Q: The target is a prophage regulatory protein from Alphaproteobacteria.

Target sequence: MQILMKTPDVCAATGMKRPTLYEHMAKGLFPRPIKLGPKLATWPQAEVARMNAARIAGKDEEEIKALVVALTSERKNCV

Starting antibody Fv, numbered sequentially along each chain: VH: QVQLVQSGGEVKKPGASVKVSCKASGYTSSDLSISWVRQAPGQGLEWMGWINSDQGIIKYAQKVQGRVSMTIDTHTSTANMELRSLRSDDTAVYYCAKTVVFYDRSILTLSISVWGQGTTVTVSS VL: DVVMTQSPLSLPVTLGQPASISCRSSQSLVDSLGNSLLSWFQQRPGQSPRRLIYKASDRDSGVPDRFSGSGSGTDFTLKISRVEAEDVGVYYCMQNLQLPPTFGGGTKVEIK

Folding the sequences together gives this model.
């Protein structure tokens, strides 16, 4: 079962504060949210886990950007 | 920081083979993505191919297709390139380079970033 | 294959002055997201290449801000705002929109 996380949950899981999270999204360093409504931004928990794992592994900025592209592309393959 | 250290230079006769190795350090993952690029004396850069251990994908430049083999040993974090049936115009410095792969659906692009120090291969009679 | 053409082939420069290197591709390097997939590399004498710029204008980590890339589509420029002695070497552009990635012929920068 895939859990969709809201902004506070993502901030807690990643250790980023909200302004940093949005800065990373703008730079392509974190996936953009799936909007379930006009004010309901969510992220698949698996994507957040993948991002954390890449950071822990010491992936560089370009590798992080490549992961973001891959994760976003994979959303289009979900049933 | 990823560092790539290559094997030493070699002198070969025409018709022989050469194997150049490239050891990666600074990775916390066993996955490697490595391009091989060569530079003939006084000349520019020529991409030879790319190998990705994560997905087992290999692409060779058409010019060297059939003469080149690329492998990765994930246990030792070492990429290897073998070039067979050497000719004098294979004389060059051979570089390995860290390559980041961007996939968006079926579109694949290769971003070449950190380079090894180079391995000089001289092919002479 | 995409052909990359650099000019000039040789660029003598005075220390402290700006330098500009041109790269032209035989076809557009713009991807579906609007990025131009063009990189710049510096090869100092006796050394391996070092990436300076990717995606036409994004400076790689640790690259001095006197280096800047510009351009889109088929025409690209690498600028050095103030040339230093350590900037001597050969500069290459590379496209990575299509396989195989292809390089320009190089521009030799030297101090006059």
């Amino acid at each position: 079962m895939q859990i969709l996380m809201k902004t506070p949950d993502v901030c807690a899981a990643t250790g980023m504060k909200r302004p940093t999270l949005y800065e990373h999204m703008a730079k392509g360093l974190f996936p953009r949210p799936i909007k379930l409504g006009p004010k309901l931004a969510t992220w698949p928990q698996a994507e957040v886990a993948r991002m954390n794992a890449a950071r822990i592994a010491g992936k560089d900025e370009e590798e992080i950007k490549a992961l973001v592209v891959a994760l976003t592309s994979e959303r289009k393959n979900c049933v | 920081q990823v560092q790539l250290v290559q094997s030493g230079g070699e002198v070969k006769k025409p018709g022989a083979s050469v194997k150049v190795s490239c050891k990666a350090s600074g990775y916390t993952s066993s996955d490697l993505s490595i391009s091989w690029v060569r530079q003939a004396p006084g000349q520019g850069l020529e991409w030879m191919g790319w190998i990705n251990s994560d997905q087992g994908i290999i692409k060779y430049a058409q010019k060297v297709q059939g003469r080149v083999s690329m492998t990765i040993d994930t246990h030792t974090s070492t990429a290897n390139m073998e070039l067979r049936s050497l000719r004098s115009d294979d004389t060059a410095v051979y570089y390995c380079a860290k390559t980041v792969v961007f996939y968006d659906r079926s579109i694949l692009t290769l971003s070449i970033s950190v380079w090894g120090q180079g391995t000089t291969v001289t092919v002479s009679s | 294959d995409v052909v990359m053409t650099q000019s000039p082939l040789s660029l003598p420069v005075t220390l402290g002055q700006p330098a500009s290197i041109s790269c032209r591709s035989s076809q557009s390097l713009v991807d579906s997201l609007g990025n131009s997939l063009l990189s710049w590399f510096q090869q100092r004498p006796g050394q391996s290449p070092r990436r300076l710029i990717y995606k036409a204008s994004d400076r790689d980590s640790g690259v001095p801000d006197r280096f800047s890339g510009s351009g889109s589509g088929t025409d690209f420029t690498l600028k050095i705002s103030r040339v230093e002695a350590e900037d001597v070497g050969v500069y290459y552009c590379m496209q990575n929109l299509q396989l195989p990635p292809t390089f320009g012929g190089g521009t030799k920068v030297e101090i006059k």

All structures and binding effects here are computed, not measured.

The first mutant changes VH Val100 to Asp and VH Asp104 to Glu, both in CDR-H3. What happens?

A: The modelled interaction gets weaker. Val100 lies against the target's Glu62 and Glu63, while Asp104 only grazes its Val69 and Ser73. The mutant has no reliable docking position, but an aspartate beside those glutamates would plausibly be repelled. The starting design remains the running best.

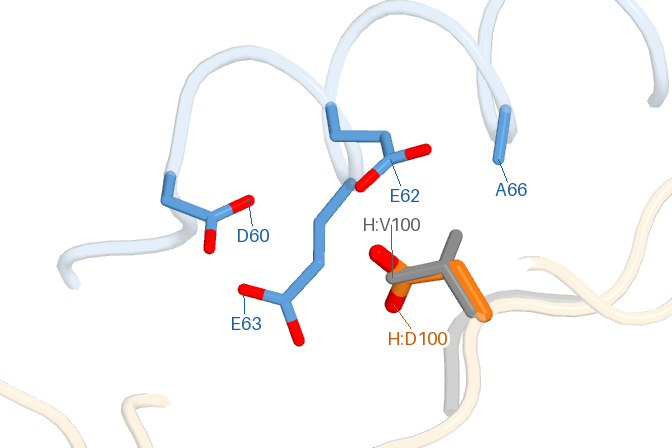
VH Val100 to Asp, overlaid on the earlier pose near target Glu62 and Glu63, with the old side chain gray, the new orange and target residues blue. Here and below, any dashes link polar atoms that lie close in one sampled model; only those that persist from model to model count as bonds in the text.

Q: What about VH Ser29 to Glu, in CDR-H1, with VH Asp104 to Thr?

A: This pair is predicted to weaken binding. Ser29 brushes the target's Lys59, so glutamate might seem a natural partner, but the placement becomes too uncertain to show a salt bridge. The light original contacts don't explain the loss.

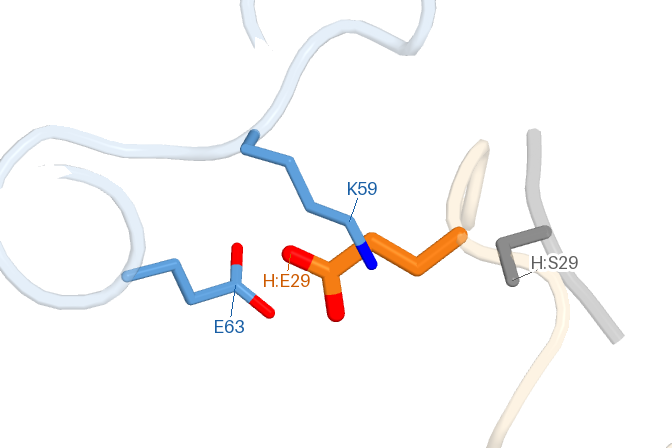
VH Ser29 to Glu, overlaid on the earlier pose near target Lys59 and Glu63.

Q: And VH Thr109 to Pro with VL Gln98 to Glu, in CDR-H3 and CDR-L3?

A: The mutant is expected to be a weaker binder. Neither original residue touches the target consistently, and the new complex is poorly defined. Proline restricts the backbone and might reshape the loop, but that is conjecture.

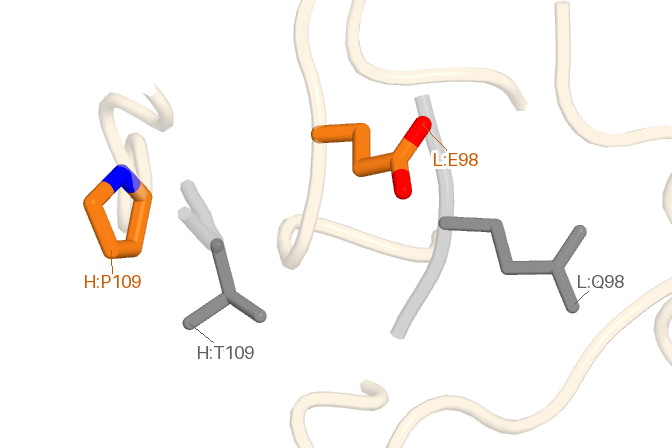
VH Thr109 to Pro and VL Gln98 to Glu, with no target residue close enough to draw.

Q: How do VH Phe102 to Met and VH Tyr103 to Asp fare in CDR-H3?

A: Together they are predicted to be harmful. Phe102 rests on a target helix at Glu62, Lys65 and Ala66, and Tyr103 skims Val69, Ala70 and Ser73. With both rings gone, no dependable pose emerges. Flexible methionine may cover the helix less well than a flat ring.

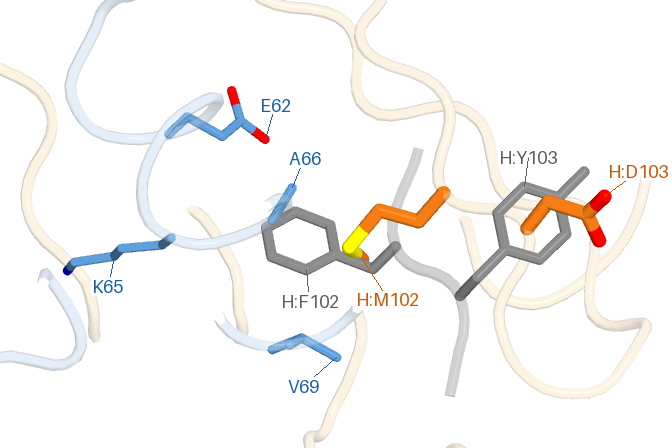
VH Phe102 to Met and Tyr103 to Asp, with target Glu62, Lys65, Ala66 and Val69.

Q: What comes of VH Val100 to Thr with VL Tyr54 to Leu, a framework position?

A: Binding is predicted to weaken, and the docking is uncertain. Threonine keeps valine's shape but puts a hydroxyl where a methyl was, in a residue packed against the target's Glu62 and Glu63. Leucine removes a ring at the edge of its Glu61, Glu62 and Lys65. Either could be responsible.

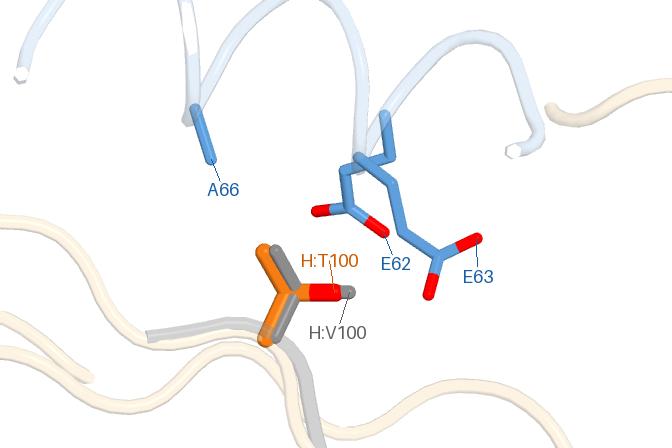
VH Val100 to Thr, overlaid on the earlier pose near target Glu62, Glu63 and Ala66.

Q: Suppose VH Phe102 to Met comes with VH Arg105 to Met?

A: The modelled interaction gets weaker. Arg105 hydrogen-bonds through its backbone to the target's Ser73, but its charge sits near the target's Lys76. Methionine removes that like-charge pairing, yet the mutant finds no clear position. The lost ring at VH 102 may outweigh any relief.

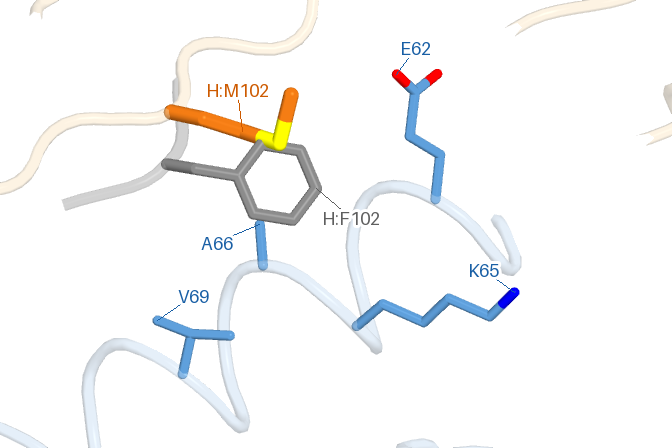
VH Phe102 to Met, with target Glu62, Lys65, Ala66 and Val69.

Q: What about VH Arg105 to Thr with VL Ser36 to Asn, in CDR-L1?

A: This mutant is expected to be a stronger binder, and it becomes the running best. Thr105 keeps the backbone hydrogen bond to the target's Ser73 without placing a positive charge beside Lys76, which may help. VL 36 makes no lasting contact before or after, so its share is unknown. Both substitutions carry forward.

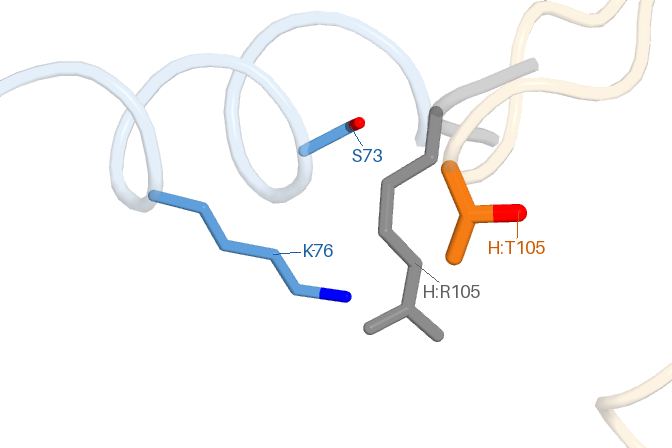
VH Arg105 to Thr, with target Ser73 and Lys76.

Q: On that background, what do VH Ser29 to Glu and VH Asp104 to Glu do?

A: They are predicted to weaken binding. Ser29 lightly touches the target's Ala57 and Lys59, and Asp104 its Val69 and Ser73. The longer acidic side chains yield no trustworthy pose. Each has now appeared in two setbacks, though never alone.

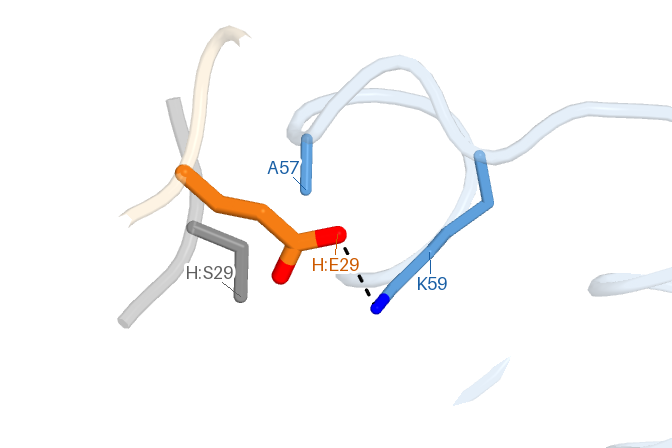
VH Ser29 to Glu, with target Ala57 and Lys59.

Q: And VH Ser111 to Arg with VH Ser113 to Lys, both in CDR-H3?

A: The pair is predicted to be harmless but no real gain, so the running best stays. Arg111 replaces a hydrogen bond to the target's Glu62 with a salt bridge. Lys113 bridges to Asp60 and Glu62, where serine only grazed Glu62. However, VH Lys98 loses its own bridge to Asp60, suggesting that the added charges partly compete for existing partners.

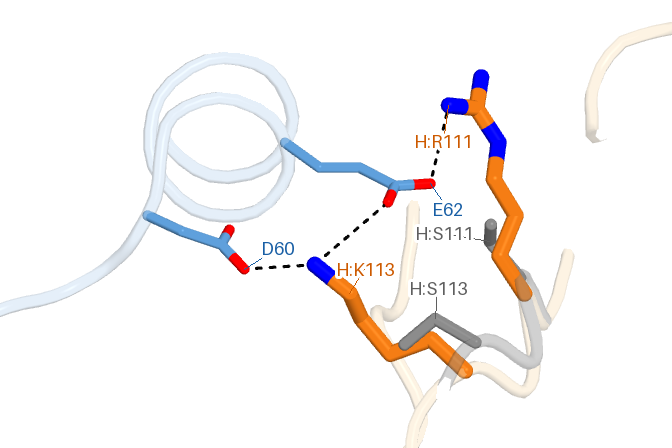
VH Ser111 to Arg and Ser113 to Lys, with target Asp60 and Glu62.

Q: How about VH Asp104 to Gly with VL Tyr54 to Trp?

A: The modelled interaction gets much weaker, with no settled binding position. Glycine may loosen the loop near the target's Val69 and Ser73, while tryptophan may be too bulky where tyrosine skirts Glu61, Glu62 and Lys65. The two effects cannot be separated.

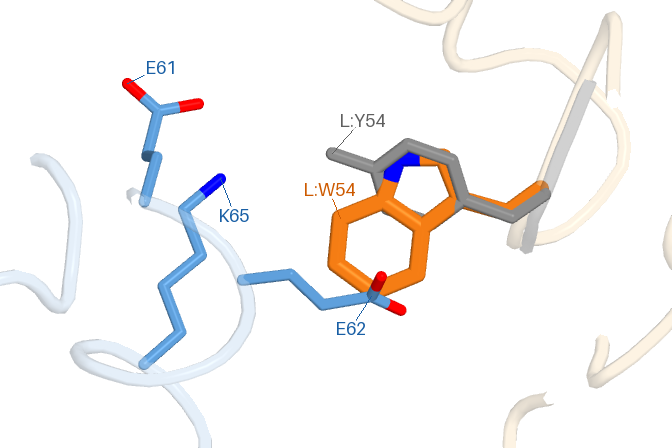
VL Tyr54 to Trp, overlaid on the earlier pose near target Glu61, Glu62 and Lys65.

Q: What follows from VH Phe102 to Leu and VH Thr105 to Ser?

A: A weaker binder is expected, and its placement is doubtful. In the running best, Phe102 covers the target's Glu62, Lys65, Ala66 and Val69, and leucine offers less surface. Serine could in principle keep the backbone bond to Ser73, so the missing ring is the likelier cause.

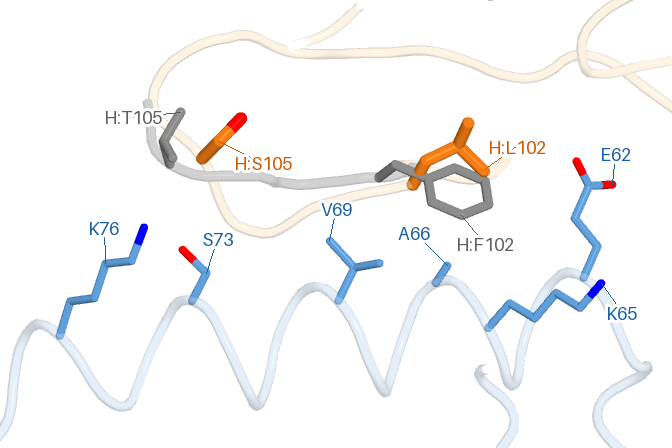
VH Phe102 to Leu and Thr105 to Ser, overlaid on the earlier pose along the target from Glu62 to Lys76.

Q: What about VH Val100 to Tyr with VH Phe102 to Tyr?

A: These are predicted to be very harmful, leaving no credible pose. Both original residues already press on the target around Glu62. A large ring replacing compact valine could crowd that spot, and the new hydroxyl at VH 102 may also fit poorly.

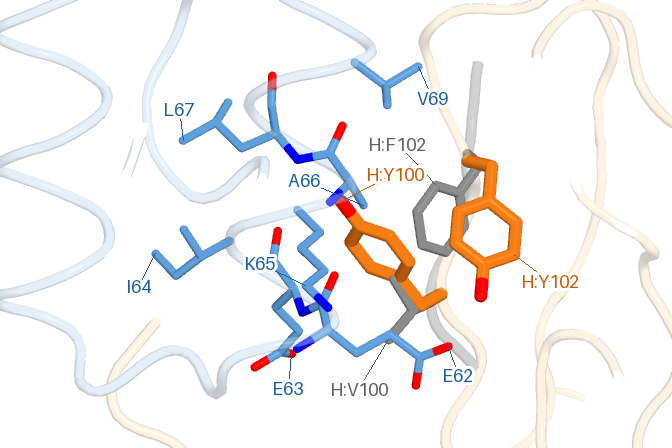
VH Val100 to Tyr and Phe102 to Tyr, overlaid on the earlier pose near target Glu62, Glu63, Lys65 and Ala66.

Q: And VH Asp31 to Tyr, in CDR-H1, with VH Tyr103 to Glu?

A: Predicted binding weakens sharply, and the docking cannot be trusted. Tyrosine removes a negative charge at the fringe of the target's Lys59. Glutamate adds one near its Val69, Ala70 and Ser73, which offer no countercharge. Both mutants with an acid at VH 103 have lost ground, hinting that it is unwelcome.

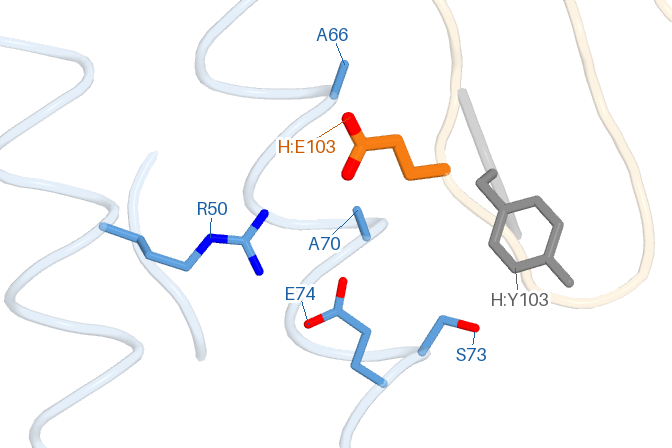
VH Tyr103 to Glu, overlaid on the earlier pose near target Arg50, Ala70, Ser73 and Glu74.

Q: What happens with VH Phe102 to Trp and VH Ser113 to Ile?

A: The mutant is expected to be a far weaker binder. Tryptophan enlarges the ring lying on the target helix, and isoleucine puts a branched hydrocarbon where serine just reaches the charged Glu62. Without a well-defined complex, neither can be singled out.

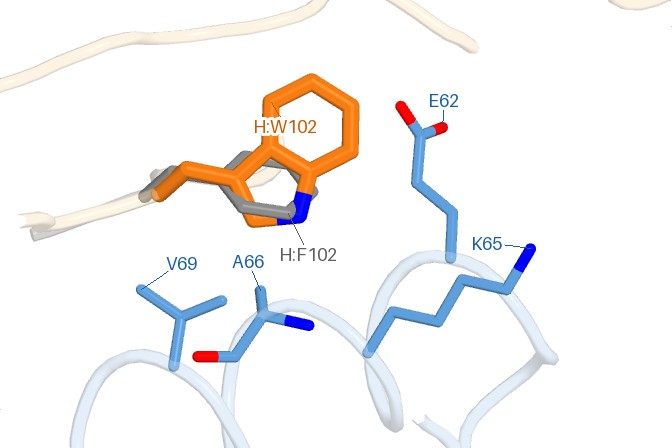
VH Phe102 to Trp, overlaid on the earlier pose near target Glu62, Lys65, Ala66 and Val69.

Q: And VH Phe102 to Trp with VH Tyr103 to Lys?

A: This combination is predicted to strengthen binding greatly and becomes the running best. Trp102 keeps the packing on the target's Glu62, Lys65, Ala66 and Val69 and adds a hydrogen bond to Glu62, which phenylalanine's ring cannot donate. Lys103, like tyrosine, only skims Val69, Ala70 and Ser73, though its charge may suit the acidic stretch nearby.

Since tryptophan appears in both this gain and the previous loss, its companion matters: Ile113 may be harmful, Lys103 helpful, or both.

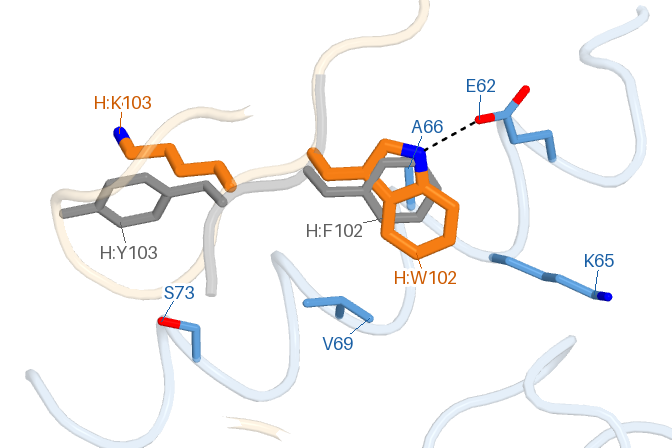
VH Phe102 to Trp and Tyr103 to Lys, with target Glu62, Lys65, Ala66, Val69 and Ser73.

Q: With those in place, what about VH Thr28 to Ile, in CDR-H1, and VH Val100 to Ala?

A: The modelled interaction gets far weaker and the pose becomes unreliable. Thr28 hydrogen-bonds to the backbone of the target's Ala57, which isoleucine's side chain cannot do. Alanine offers less to pack against Glu62 and Glu63. Either loss could matter.

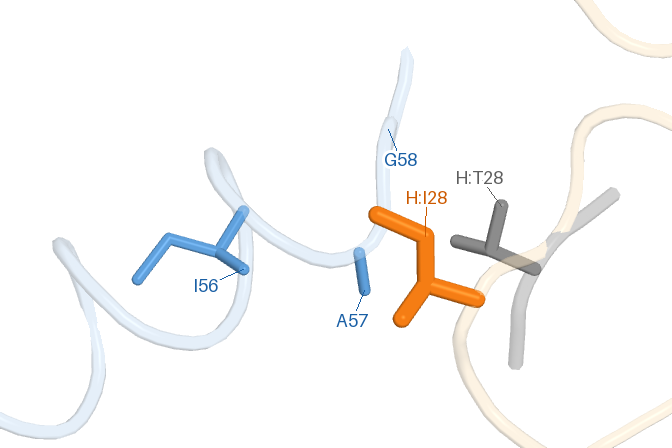
VH Thr28 to Ile, with target Ile56, Ala57 and Gly58.

Q: What do VH Asp104 to Tyr and VH Thr105 to Arg do?

A: They are predicted to be helpful, giving a new running best. Asp104, which by now hydrogen-bonds to the target's Ser73, gives way to a ring that packs on Val69 and Ser73. Arg105 keeps the backbone bond to Ser73 but restores the like charge near Lys76, and VH Thr28 loses its bond to Ala57. The added packing plausibly outweighs these costs, though arginine's return shows that its charge is tolerable here.

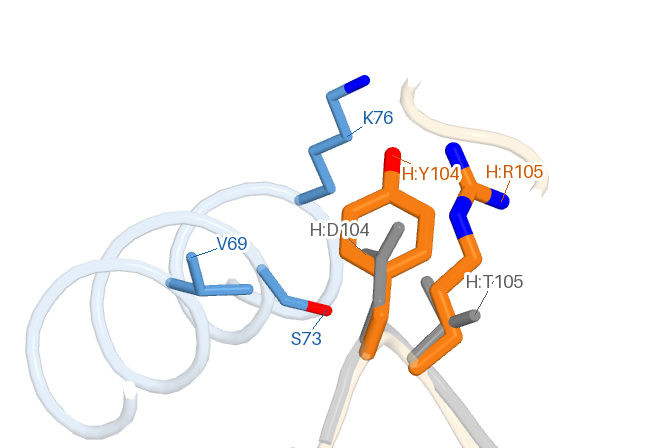
VH Asp104 to Tyr and Thr105 to Arg, with target Val69, Ser73 and Lys76.

Q: Which design is best overall?

A: That last mutant, which is expected to be a much stronger binder than the start and has a confidently modelled interface. It differs by VH Trp102, Lys103 and Tyr104, and VL Asn36.

Final sequences: VH: QVQLVQSGGEVKKPGASVKVSCKASGYTSSDLSISWVRQAPGQGLEWMGWINSDQGIIKYAQKVQGRVSMTIDTHTSTANMELRSLRSDDTAVYYCAKTVVWKYRSILTLSISVWGQGTTVTVSS VL: DVVMTQSPLSLPVTLGQPASISCRSSQSLVDSLGNNLLSWFQQRPGQSPRRLIYKASDRDSGVPDRFSGSGSGTDFTLKISRVEAEDVGVYYCMQNLQLPPTFGGGTKVEIK

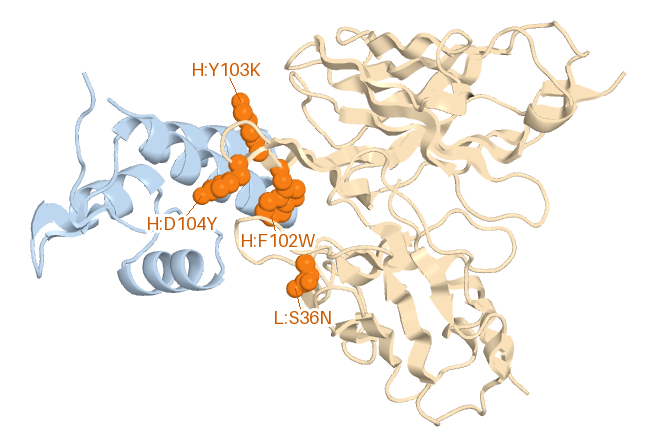
The final complex, with the target pale blue, the binder pale orange and side chains that differ from the start as orange spheres.

Q: What does this target want from a binder?

A: The predictions favor aromatic packing along its helix from Glu62 to Ser73: tryptophan at VH 102, which also hydrogen-bonds to Glu62, and tyrosine at VH 104, with lysine between them. Compact, nonpolar valine is favored at VH 100, where every replacement comes with a loss. VH 105 bonds to Ser73 through its backbone and can carry arginine or threonine.

Complementary polar groups surround this core. VH Lys98 pairs with the target's Asp60 and Glu63, while VL Arg51 and VH Ser111 engage Glu62. VH Asp31 pairs with the target's Lys59, on which VH Tyr27 packs. VL Asp58 and Tyr54 hold the target's Lys65.

The predictions argue against acids at VH 29, 100 and 103, smaller nonaromatic side chains at VH 102, and replacing VL Tyr54, while extra positive charge at VH 111 and 113 brings no gain. Because every substitution comes paired with another, these single-position preferences remain inferences.